# Side-chain swaps in a nanobody designed against TonB

The surface covered by this nanobody (VHH) combines a helix, the loop that follows it and neighbouring β-strands. It belongs to the energy transducer TonB from Xanthocytophaga, and the sequence used may be a single domain of that protein.

Target sequence: MISSTQKEEYPIDTTAFTDSVAFCACFIEQIPEFPGGRWELAQYLHQNIRWPTTATDASGVVYIRFLVNTDGSISNIEVIKGIHPDFDAEAVRVVQHMPKWKPGKSYGEIIAQEYTLPIRFILSSNSPN

Starting nanobody: QVQLQESGGGLVQAGGSLRLSCAASGSTLSSYFVGWYRQAPGKEREQVAGITTDGSTYYADSVKGRFTISRDNDTVYLQMNSLKPEDTAVYYCAALPFELEDEITLRLYWGQGTQVTVSS

Predicted complex (target, then binder):
């Protein structure tokens, strides 16, 4: 649970209808979402990933953090945990080319919000390299 | 475990056509994102075409208009028309199952490859 309302942007409005909303200083009504949801995000990644051929024996999870802006655009892309420079760079590239996301929402307002995307890479069966 | 097998490669004169097929042993490809890749000697492997589970397609600019990827329930095809000597390469089928877990998982399976040689 997030602490009290010390620096929330939501104005303190004392009208009776809004009192309960003003109480939740860090209330998140909606988290950012890829257009079409998690299934469409998976489809996008599967379709657009270019598997690095020079590091075919690497596997693991790349954690990409980025900001989803109020207009749905993506900025501040950062690999917070990577597995290999080539996979990390490819993860950054596919995030950079994503369509606009559905932004987060708090207290009825569209907000800019960070999103952390884990992408697991596994090379299976008879790799040519 | 999925094992992919390509077929349909061979020698063809420039301007000719070939049809490649990709099938999985003991399974279907209906739930897989499938791509065709190629690798010429001394070059990096490149994706030339891809098809999603719902039939949407992708083509590299170098083959657009000449190659057509398609699928039926069990098999993915690459129809290659108007072949050029620069299309000479080993062609690989690669498949990614759709996996919806806590993190999105990209599990890539490769085929053994089939040689396509286009003579002038």
């Amino acid at each position: 649970m997030i602490s009290s309302t010390q620096k929330e942007e939501y104005p303190i409005d004392t009208t009776a209808f809004t009192d309960s909303v003003a109480f939740c200083a860090c209330f998140i009504e909606q988290i950012p979402e890829f257009p079409g949801g998690r299934w469409e995000l998976a489809q996008y990644l599967h379709q657009n990933i270019r598997w690095p051929t020079t590091a075919t024996d690497a596997s693991g999870v790349v954690y990409i953090r980025f900001l989803v802006n109020t207009d749905g655009s993506i900025s501040n892309i950062e690999v917070i945990k990577g597995i290999h420079p080539d996979f990390d760079a490819e993860a950054v590239r596919v995030v950079q080319h994503m369509p606009k996301w559905k932004p987060g929402k708090s207290y009825g307002e569209i907000i800019a919000q960070e999103y952390t995307l884990p992408i697991r890479f596994i090379l299976s069966s008879n790799s040519p390299n | 475990q999925v094992q992919l097998q390509e077929s349909g490669g061979g020698l063809v004169q420039a301007g000719g056509s070939l049809r490649l097929s990709c099938a999985a042993s003991g399974s279907t490809l209906s739930s897989y994102f499938v791509g065709w890749y190629r690798q010429a000697p001394g070059k990096e492997r490149e994706q030339v075409a891809g098809i999603t589970t719902d039939g949407s397609t992708y083509y590299a600019d170098s083959v657009k208009g000449r190659f057509t990827i398609s699928r039926d329930n069990d098999t993915v095809y690459l129809q290659m028309n108007s072949l050029k000597p620069e299309d000479t390469a080993v062609y690989y089928c690669a498949a990614l199952p759709f996996e919806l877990e806590d993190e999105i998982t990209l599990r890539l399976y490769w085929g053994q490859g089939t040689q396509v040689t286009v003579s002038s």

Both chains are numbered sequentially, without an antibody numbering scheme. On the target, the helical part of the site runs from Arg38 to Gln47, the loop carries Ile49, Trp51 and Thr53, and the strands contribute Val61, Tyr63 and Pro118 to Leu123.

All structures and effects on binding described here are computed from predicted interfaces, and none is measured. Each design is made from, and compared with, the best one so far, called the reference. The first reference is the starting nanobody, which cannot be placed on the target with confidence.

## Phe98 to Tyr and Leu106 to Ile

When Phe98 to Tyr and Leu106 to Ile are introduced into the reference, predicted binding is weakened. These CDR3 swaps add a hydroxyl to a ring and move an aliphatic branch closer to the backbone. Neither complex has a reliable pose, so contacts cannot explain the loss, and both swaps are dropped.

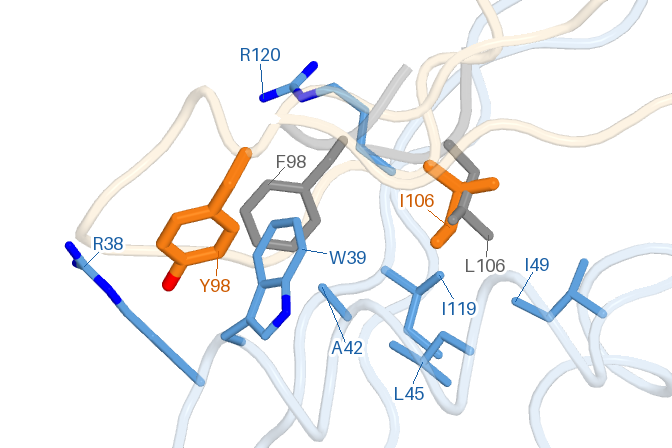
Binder swaps Phe98 to Tyr and Leu106 to Ile near target Trp39, Ala42, Leu45 and Ile49, with old side chains gray, new ones orange and target residues blue. In every panel, a dashed line is a polar contact in that particular model; the discussion ignores those that don't recur across predictions.

## Glu99 to His

Predicted affinity for the Glu99 to His variant goes down. The swap replaces a CDR3 carboxylate with a mostly neutral ring. The nanobody's placement remains uncertain, leaving no structural explanation, and Glu99 stays.

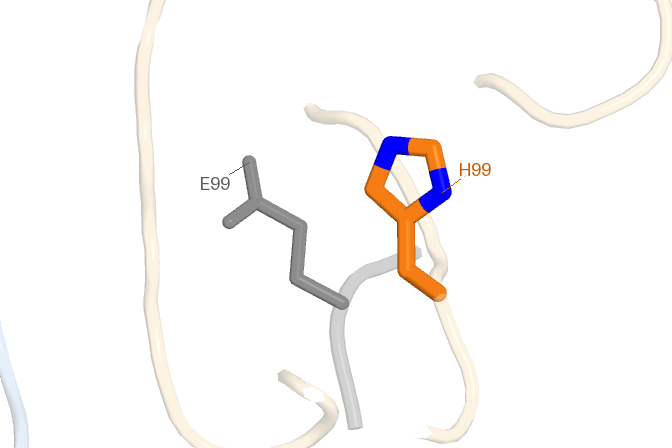
Binder Glu99 to His, with no target residue close enough to be drawn.

## Leu100 to Tyr and Leu106 to Lys

Against the reference, Leu100 to Tyr with Leu106 to Lys likely loses on predicted binding. The CDR3 exchanges its leucines at these positions for a polar aromatic and a positive charge. Again there are no dependable contacts to interpret, and the starting nanobody remains the reference.

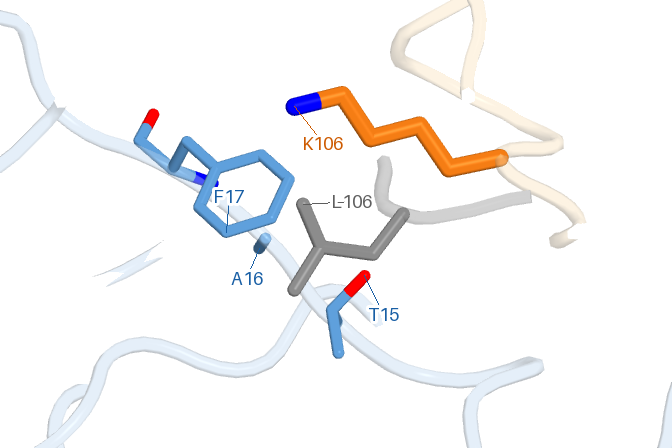
Binder Leu106 to Lys near target Thr15, Ala16 and Phe17, with the old binder laid onto the new pose.

## Pro97 to Arg and Phe98 to Met

With Pro97 to Arg and Phe98 to Met, predicted binding improves greatly. A previously uncertain complex now has a defined pose. Binder Met98 lies along the target helix against Trp39, Ala42, Gln43 and His46, whereas Arg97 only grazes His46.

A flexible methionine may follow the helix surface better than a rigid ring, and removing proline may free the CDR3 backbone. The swaps arrive together, so neither can take the credit alone. Both are carried into the new reference.

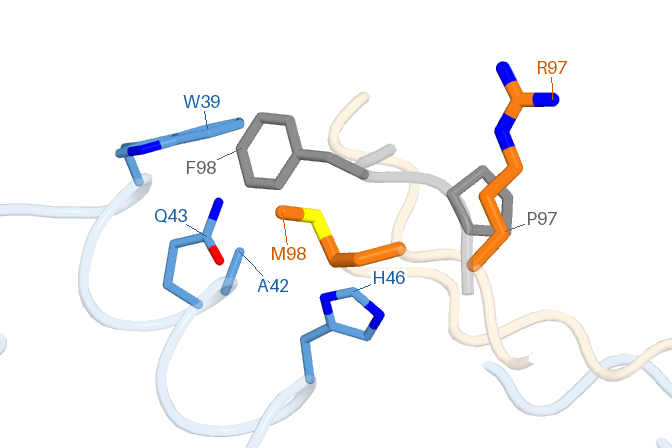
Binder Pro97 to Arg and Phe98 to Met beside target Trp39, Ala42, Gln43 and His46.

## Leu100 to Gln and Leu108 to Trp

Introducing Leu100 to Gln and Leu108 to Trp weakens predicted binding sharply. In the reference, binder Leu100 rests on target Arg38, Trp39 and Ala42. Binder Leu108 sits against target Trp51 and Leu123, while its backbone hydrogen-bonds to those of Ile122 and Ser124.

After the swaps, no reliable pose survives. Glutamine may be too polar for the first site, or tryptophan too bulky for the second. Both leucines are retained.

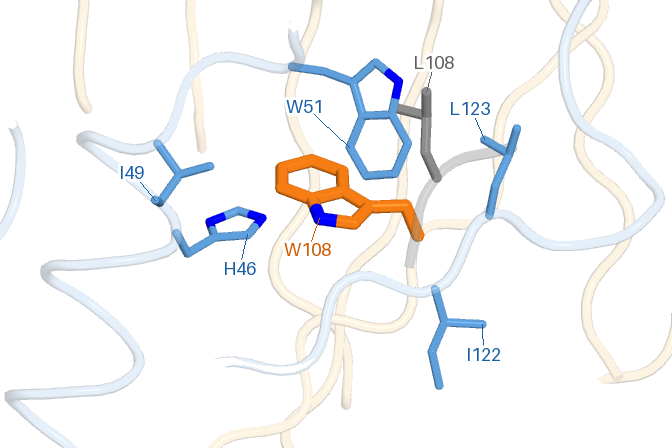
Binder Leu108 to Trp among target His46, Ile49, Trp51, Ile122 and Leu123.

## Tyr32 to Phe and Asp102 to Pro

Predicted affinity for the Tyr32 to Phe and Asp102 to Pro variant stays about the same. In CDR1, either ring only brushes target His46. In CDR3, proline preserves the backbone hydrogen bond that Asp102 makes to target Arg38, suggesting that the aspartate side chain is dispensable.

Nearby, binder Glu101 trades its backbone bond to Arg38 for a salt bridge, and Leu100 gains a backbone bond to the same arginine. Binder Met98 and Leu100 lose contact with target Gln43 and Ala42, respectively. The reference is unchanged.

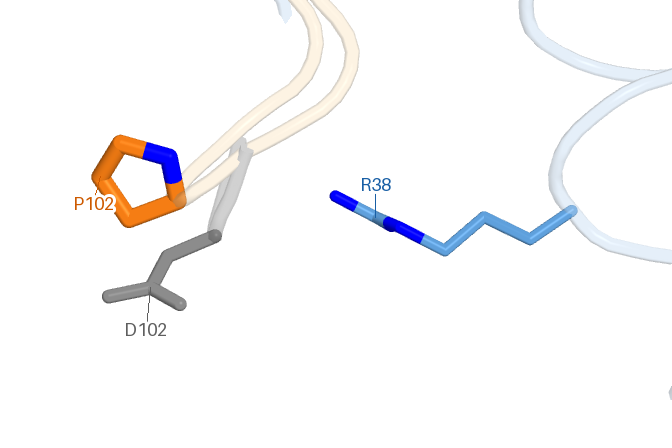
Binder Asp102 to Pro beside target Arg38.

## Tyr58 to Arg and Leu106 to Phe

Compared with the reference, Tyr58 to Arg with Leu106 to Phe likely loses on modelled binding. In CDR2, Tyr58 leans on target Arg50, whereas the arginine replacing it hydrogen-bonds to the backbone of target Gln47 and Ile49. Binder Phe106 keeps the leucine's contacts with target Leu45, His46 and Ile49 and its backbone pairing with Arg120 and Ile122, and also reaches Ile119. Binder Met98 loses target Gln43.

These contacts do not readily explain the decline. The ring may crowd the space between helix and strand, or a positive charge may be unwelcome near target Arg50. Neither swap is kept.

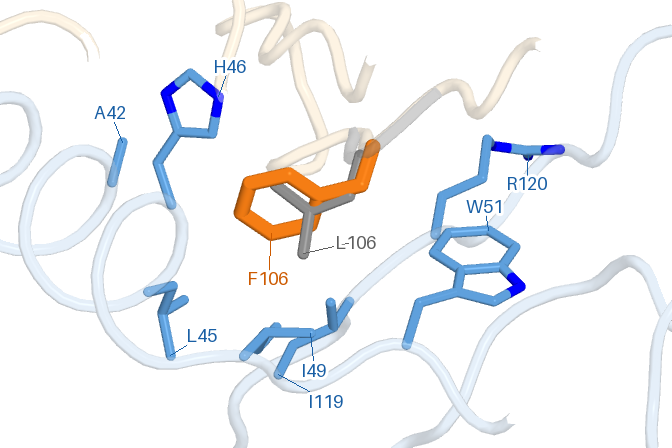
Binder Leu106 to Phe among target Leu45, His46, Ile49, Ile119 and Arg120.

## Leu100 to Tyr and Leu106 to Met

Predicted binding suffers with Leu100 to Tyr and Leu106 to Met. Both new side chains keep their predecessors' contacts, and binder Tyr100 adds a hydrogen bond to the backbone of target Trp39. Binder Ile104 gains contact with target Arg38, while Met98 loses Gln43.

That last loss also occurs in the tied design containing Pro102, so it is a poor explanation. The leucines may simply fit better, and the reference keeps them.

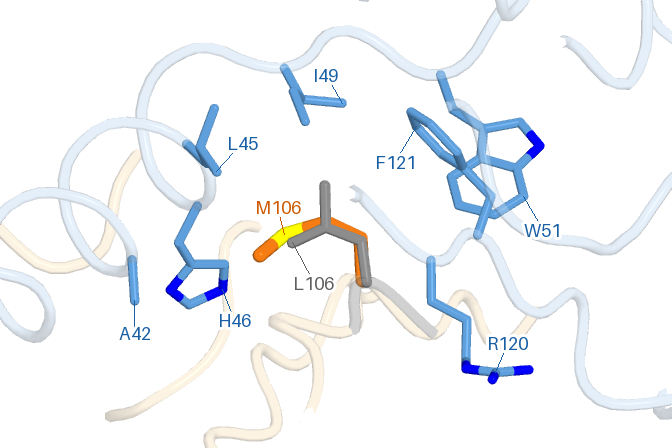
Binder Leu106 to Met among target Leu45, His46, Ile49, Arg120 and Phe121.

## Tyr32 to Arg and Phe33 to Met

When Tyr32 to Arg and Phe33 to Met enter the reference, computed binding is weakened. Binder Arg32, like the tyrosine, scarcely meets target His46. The backbone hydrogen bond from binder Phe33 to His46 disappears, and Met33 only skims target Ile49 and Trp51.

The framework contacts also shift. Binder Tyr37 and Arg45 let go of target Thr53, which binder Gln47 now touches, while binder Leu106 and Trp110 reach target Ile119 and Leu123, respectively. CDR1 appears to give up a bond for little in return, and the swaps are discarded.

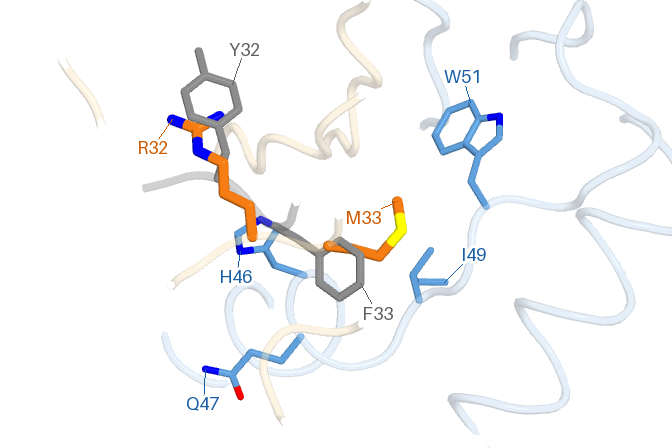
Binder Tyr32 to Arg and Phe33 to Met near target His46, Gln47, Ile49 and Trp51.

## Ile104 to Val and Thr105 to Leu

Predicted affinity for the Ile104 to Val and Thr105 to Leu variant falls steeply. In the reference CDR3, Ile104 fits against target Leu41, Ala42 and Leu45 and pairs its backbone with Arg120, while Thr105 lies across target Arg120 and Ile122. The variant cannot be placed with confidence.

Valine may underfill the space against the helix. Leucine lacks threonine's hydroxyl and its β-branch, a shape that favours an extended strand. Either change could loosen the pairing, and neither is carried forward.

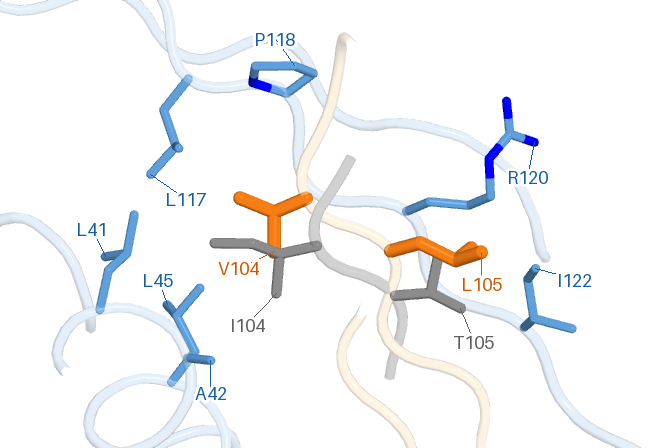
Binder Ile104 to Val and Thr105 to Leu near target Leu41, Ala42, Leu45, Arg120 and Ile122.

## Tyr58 to Asp and Glu103 to Ile

Against the reference, Tyr58 to Asp with Glu103 to Ile likely wins on predicted binding. In CDR3, Glu103 touches only target Pro118, but Ile103 spreads across Val61, Pro118, Ile119 and Arg120. Its neighbour Thr105 gains a hydrogen bond to target Arg120. Binder Asp58 gives up the tyrosine's contact with target Arg50 and finds no steady partner, while Met98 and Leu100 lose target Gln43 and Ala42, respectively.

A nonpolar, β-branched residue plausibly suits this largely hydrophobic strand surface better than a carboxylate, although no design separates the swaps. Both join the reference.

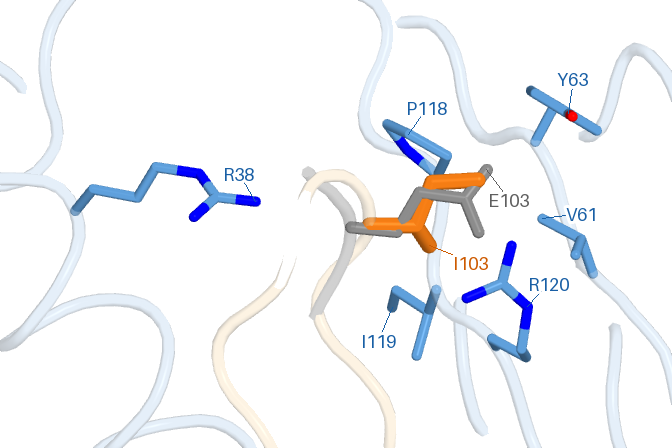
Binder Glu103 to Ile beside target Val61, Pro118, Ile119 and Arg120.

## Thr105 to Asp and Leu108 to Phe

With Thr105 to Asp and Leu108 to Phe, modelled binding suffers badly. The reference has binder Thr105 bonded to target Arg120 and touching Ile122, and binder Leu108 seated against target Trp51 and Leu123. The variant has no trustworthy pose.

Aspartate might seem a natural partner for arginine, but it is a poor strand former and offers little to Ile122. Phenylalanine, like tryptophan earlier, may be too large at position 108. The causes cannot be separated, and both swaps are dropped.

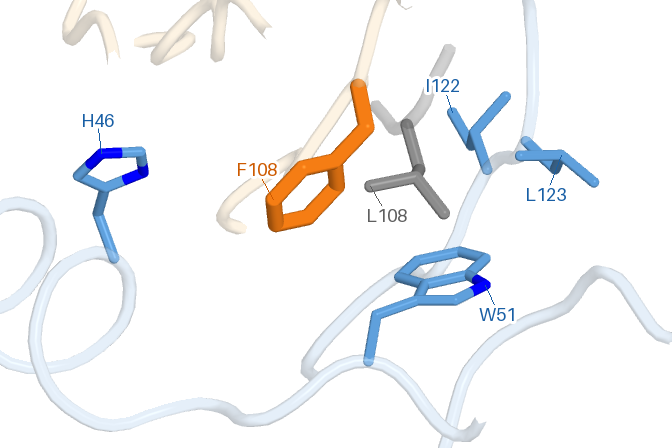
Binder Leu108 to Phe among target His46, Trp51, Ile122 and Leu123.

## Tyr32 to Thr and Leu108 to Met

Bringing Tyr32 to Thr and Leu108 to Met into the reference weakens predicted binding. Binder Thr32 turns a marginal contact with target His46 into a hydrogen bond. Binder Met108 still meets target Trp51 and Leu123 and pairs with Ile122, but loses the backbone bond to Ser124.

Binder Phe33 gains contact with target Arg50 and Trp51, and binder Gln47 bonds to the Trp51 backbone, while binder Tyr37 and Arg45 release target Thr53. The shortened strand pairing and lost framework contacts may outweigh the gains. The reference stands.

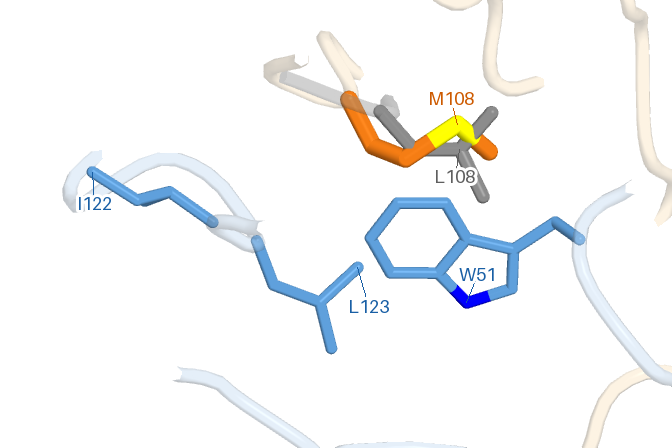
Binder Leu108 to Met beside target Trp51, Ile122 and Leu123.

## Phe33 to Val

Predicted affinity for the Phe33 to Val variant goes up. The backbone bond from binder Phe33 to target His46 gives way to packing of Val33 against target His46 and Gln47. In CDR2, binder Thr53 gains a hydrogen bond to that same glutamine.

This gain belongs to a single swap. A compact side chain may let CDR1 and CDR2 settle against the end of the helix in a way that neither phenylalanine nor the longer methionine allows. Val33 enters the reference.

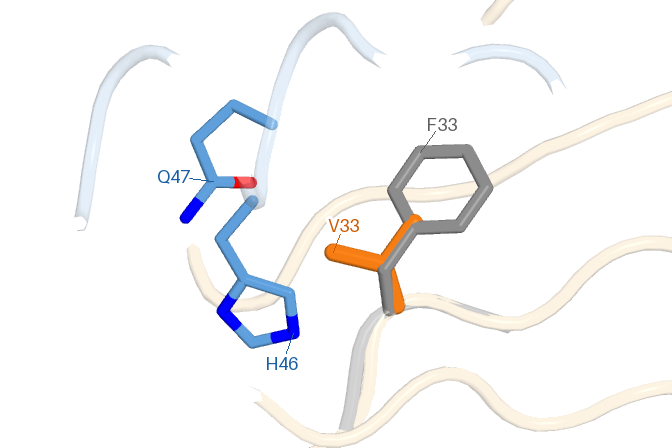
Binder Phe33 to Val beside target His46 and Gln47.

## Arg97 to Thr and Ile104 to Pro

Set against the reference, Arg97 to Thr with Ile104 to Pro likely loses on computed binding. Binder residue 97 remains at the fringe of target His46. Binder Pro104 keeps a backbone bond to target Arg120 and contact with Leu45, but no longer reaches Leu41 or Ala42.

Binder Met98 shifts from target Trp39 towards Leu45, Ile103 loses target Ile119, and Arg107 loses its hydrogen bond to target Ser124. In return, binder Leu100 regains target Ala42 and Asp102 forms a salt bridge with target Arg120. As with valine, a smaller residue at 104 may leave the helix poorly covered. Neither swap is kept.

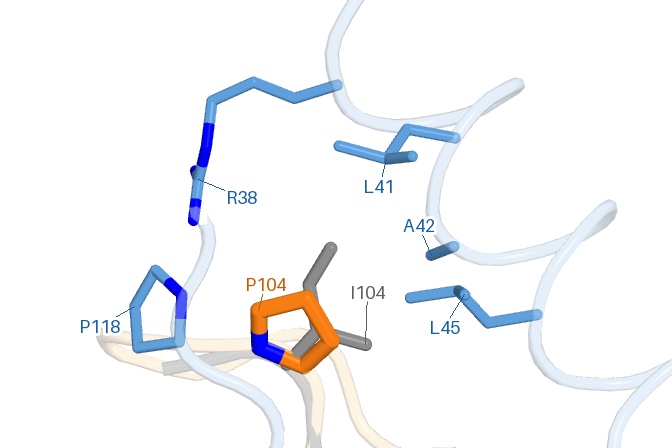
Binder Ile104 to Pro near target Arg38, Leu41, Ala42, Leu45 and Pro118.

## The resulting design and what the target favours

The best design overall carries Phe33 to Val, Tyr58 to Asp, Pro97 to Arg, Phe98 to Met and Glu103 to Ile. It has a confident modelled interface and is predicted to bind far better than the starting nanobody.

Final nanobody: QVQLQESGGGLVQAGGSLRLSCAASGSTLSSYVVGWYRQAPGKEREQVAGITTDGSTDYADSVKGRFTISRDNDTVYLQMNSLKPEDTAVYYCAALRMELEDIITLRLYWGQGTQVTVSS

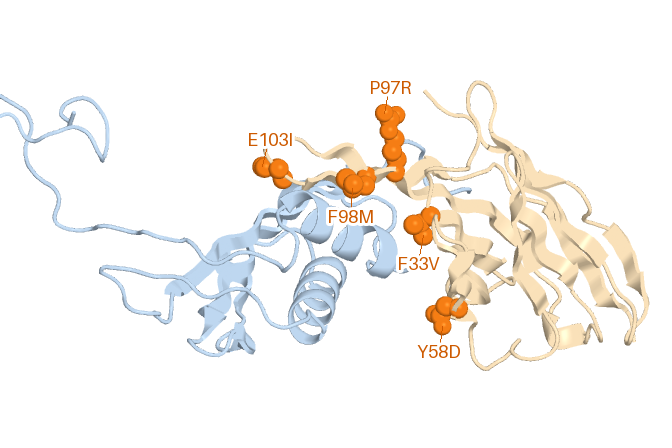
The whole final complex, with the target pale blue, the binder pale orange and side chains that differ from the start as orange spheres.

The predictions favour a CDR3 that extends the target's β-sheet while covering the adjacent helix. Binder Ile104, Leu106 and Leu108 pair their backbones with target Arg120, Ile122 and Ser124, and turn aliphatic side chains towards Leu41, Leu45, Ile49, Trp51 and Leu123. On the other face, the models favour nonpolar isoleucine at binder position 103, over target Val61 and Pro118, and a small, hydroxyl-bearing threonine at 105, beside target Arg120.

Along the helix, the favoured binder has flexible methionine at 98 and leucine at 100 around target Trp39, with compact valine at 33 against target His46 and Gln47. Binder positions 32, 58 and 102 appear to contribute little through side-chain contacts.

The predictions argue against aromatic bulk at binder positions 106 and 108, smaller residues at 104, polar replacements at 100 and loss of Thr105, though each caution rests on paired swaps. An added hydrogen bond or salt bridge is no guarantee of better predicted binding, and the models favour preserving the strand pairing and its close aliphatic fit first.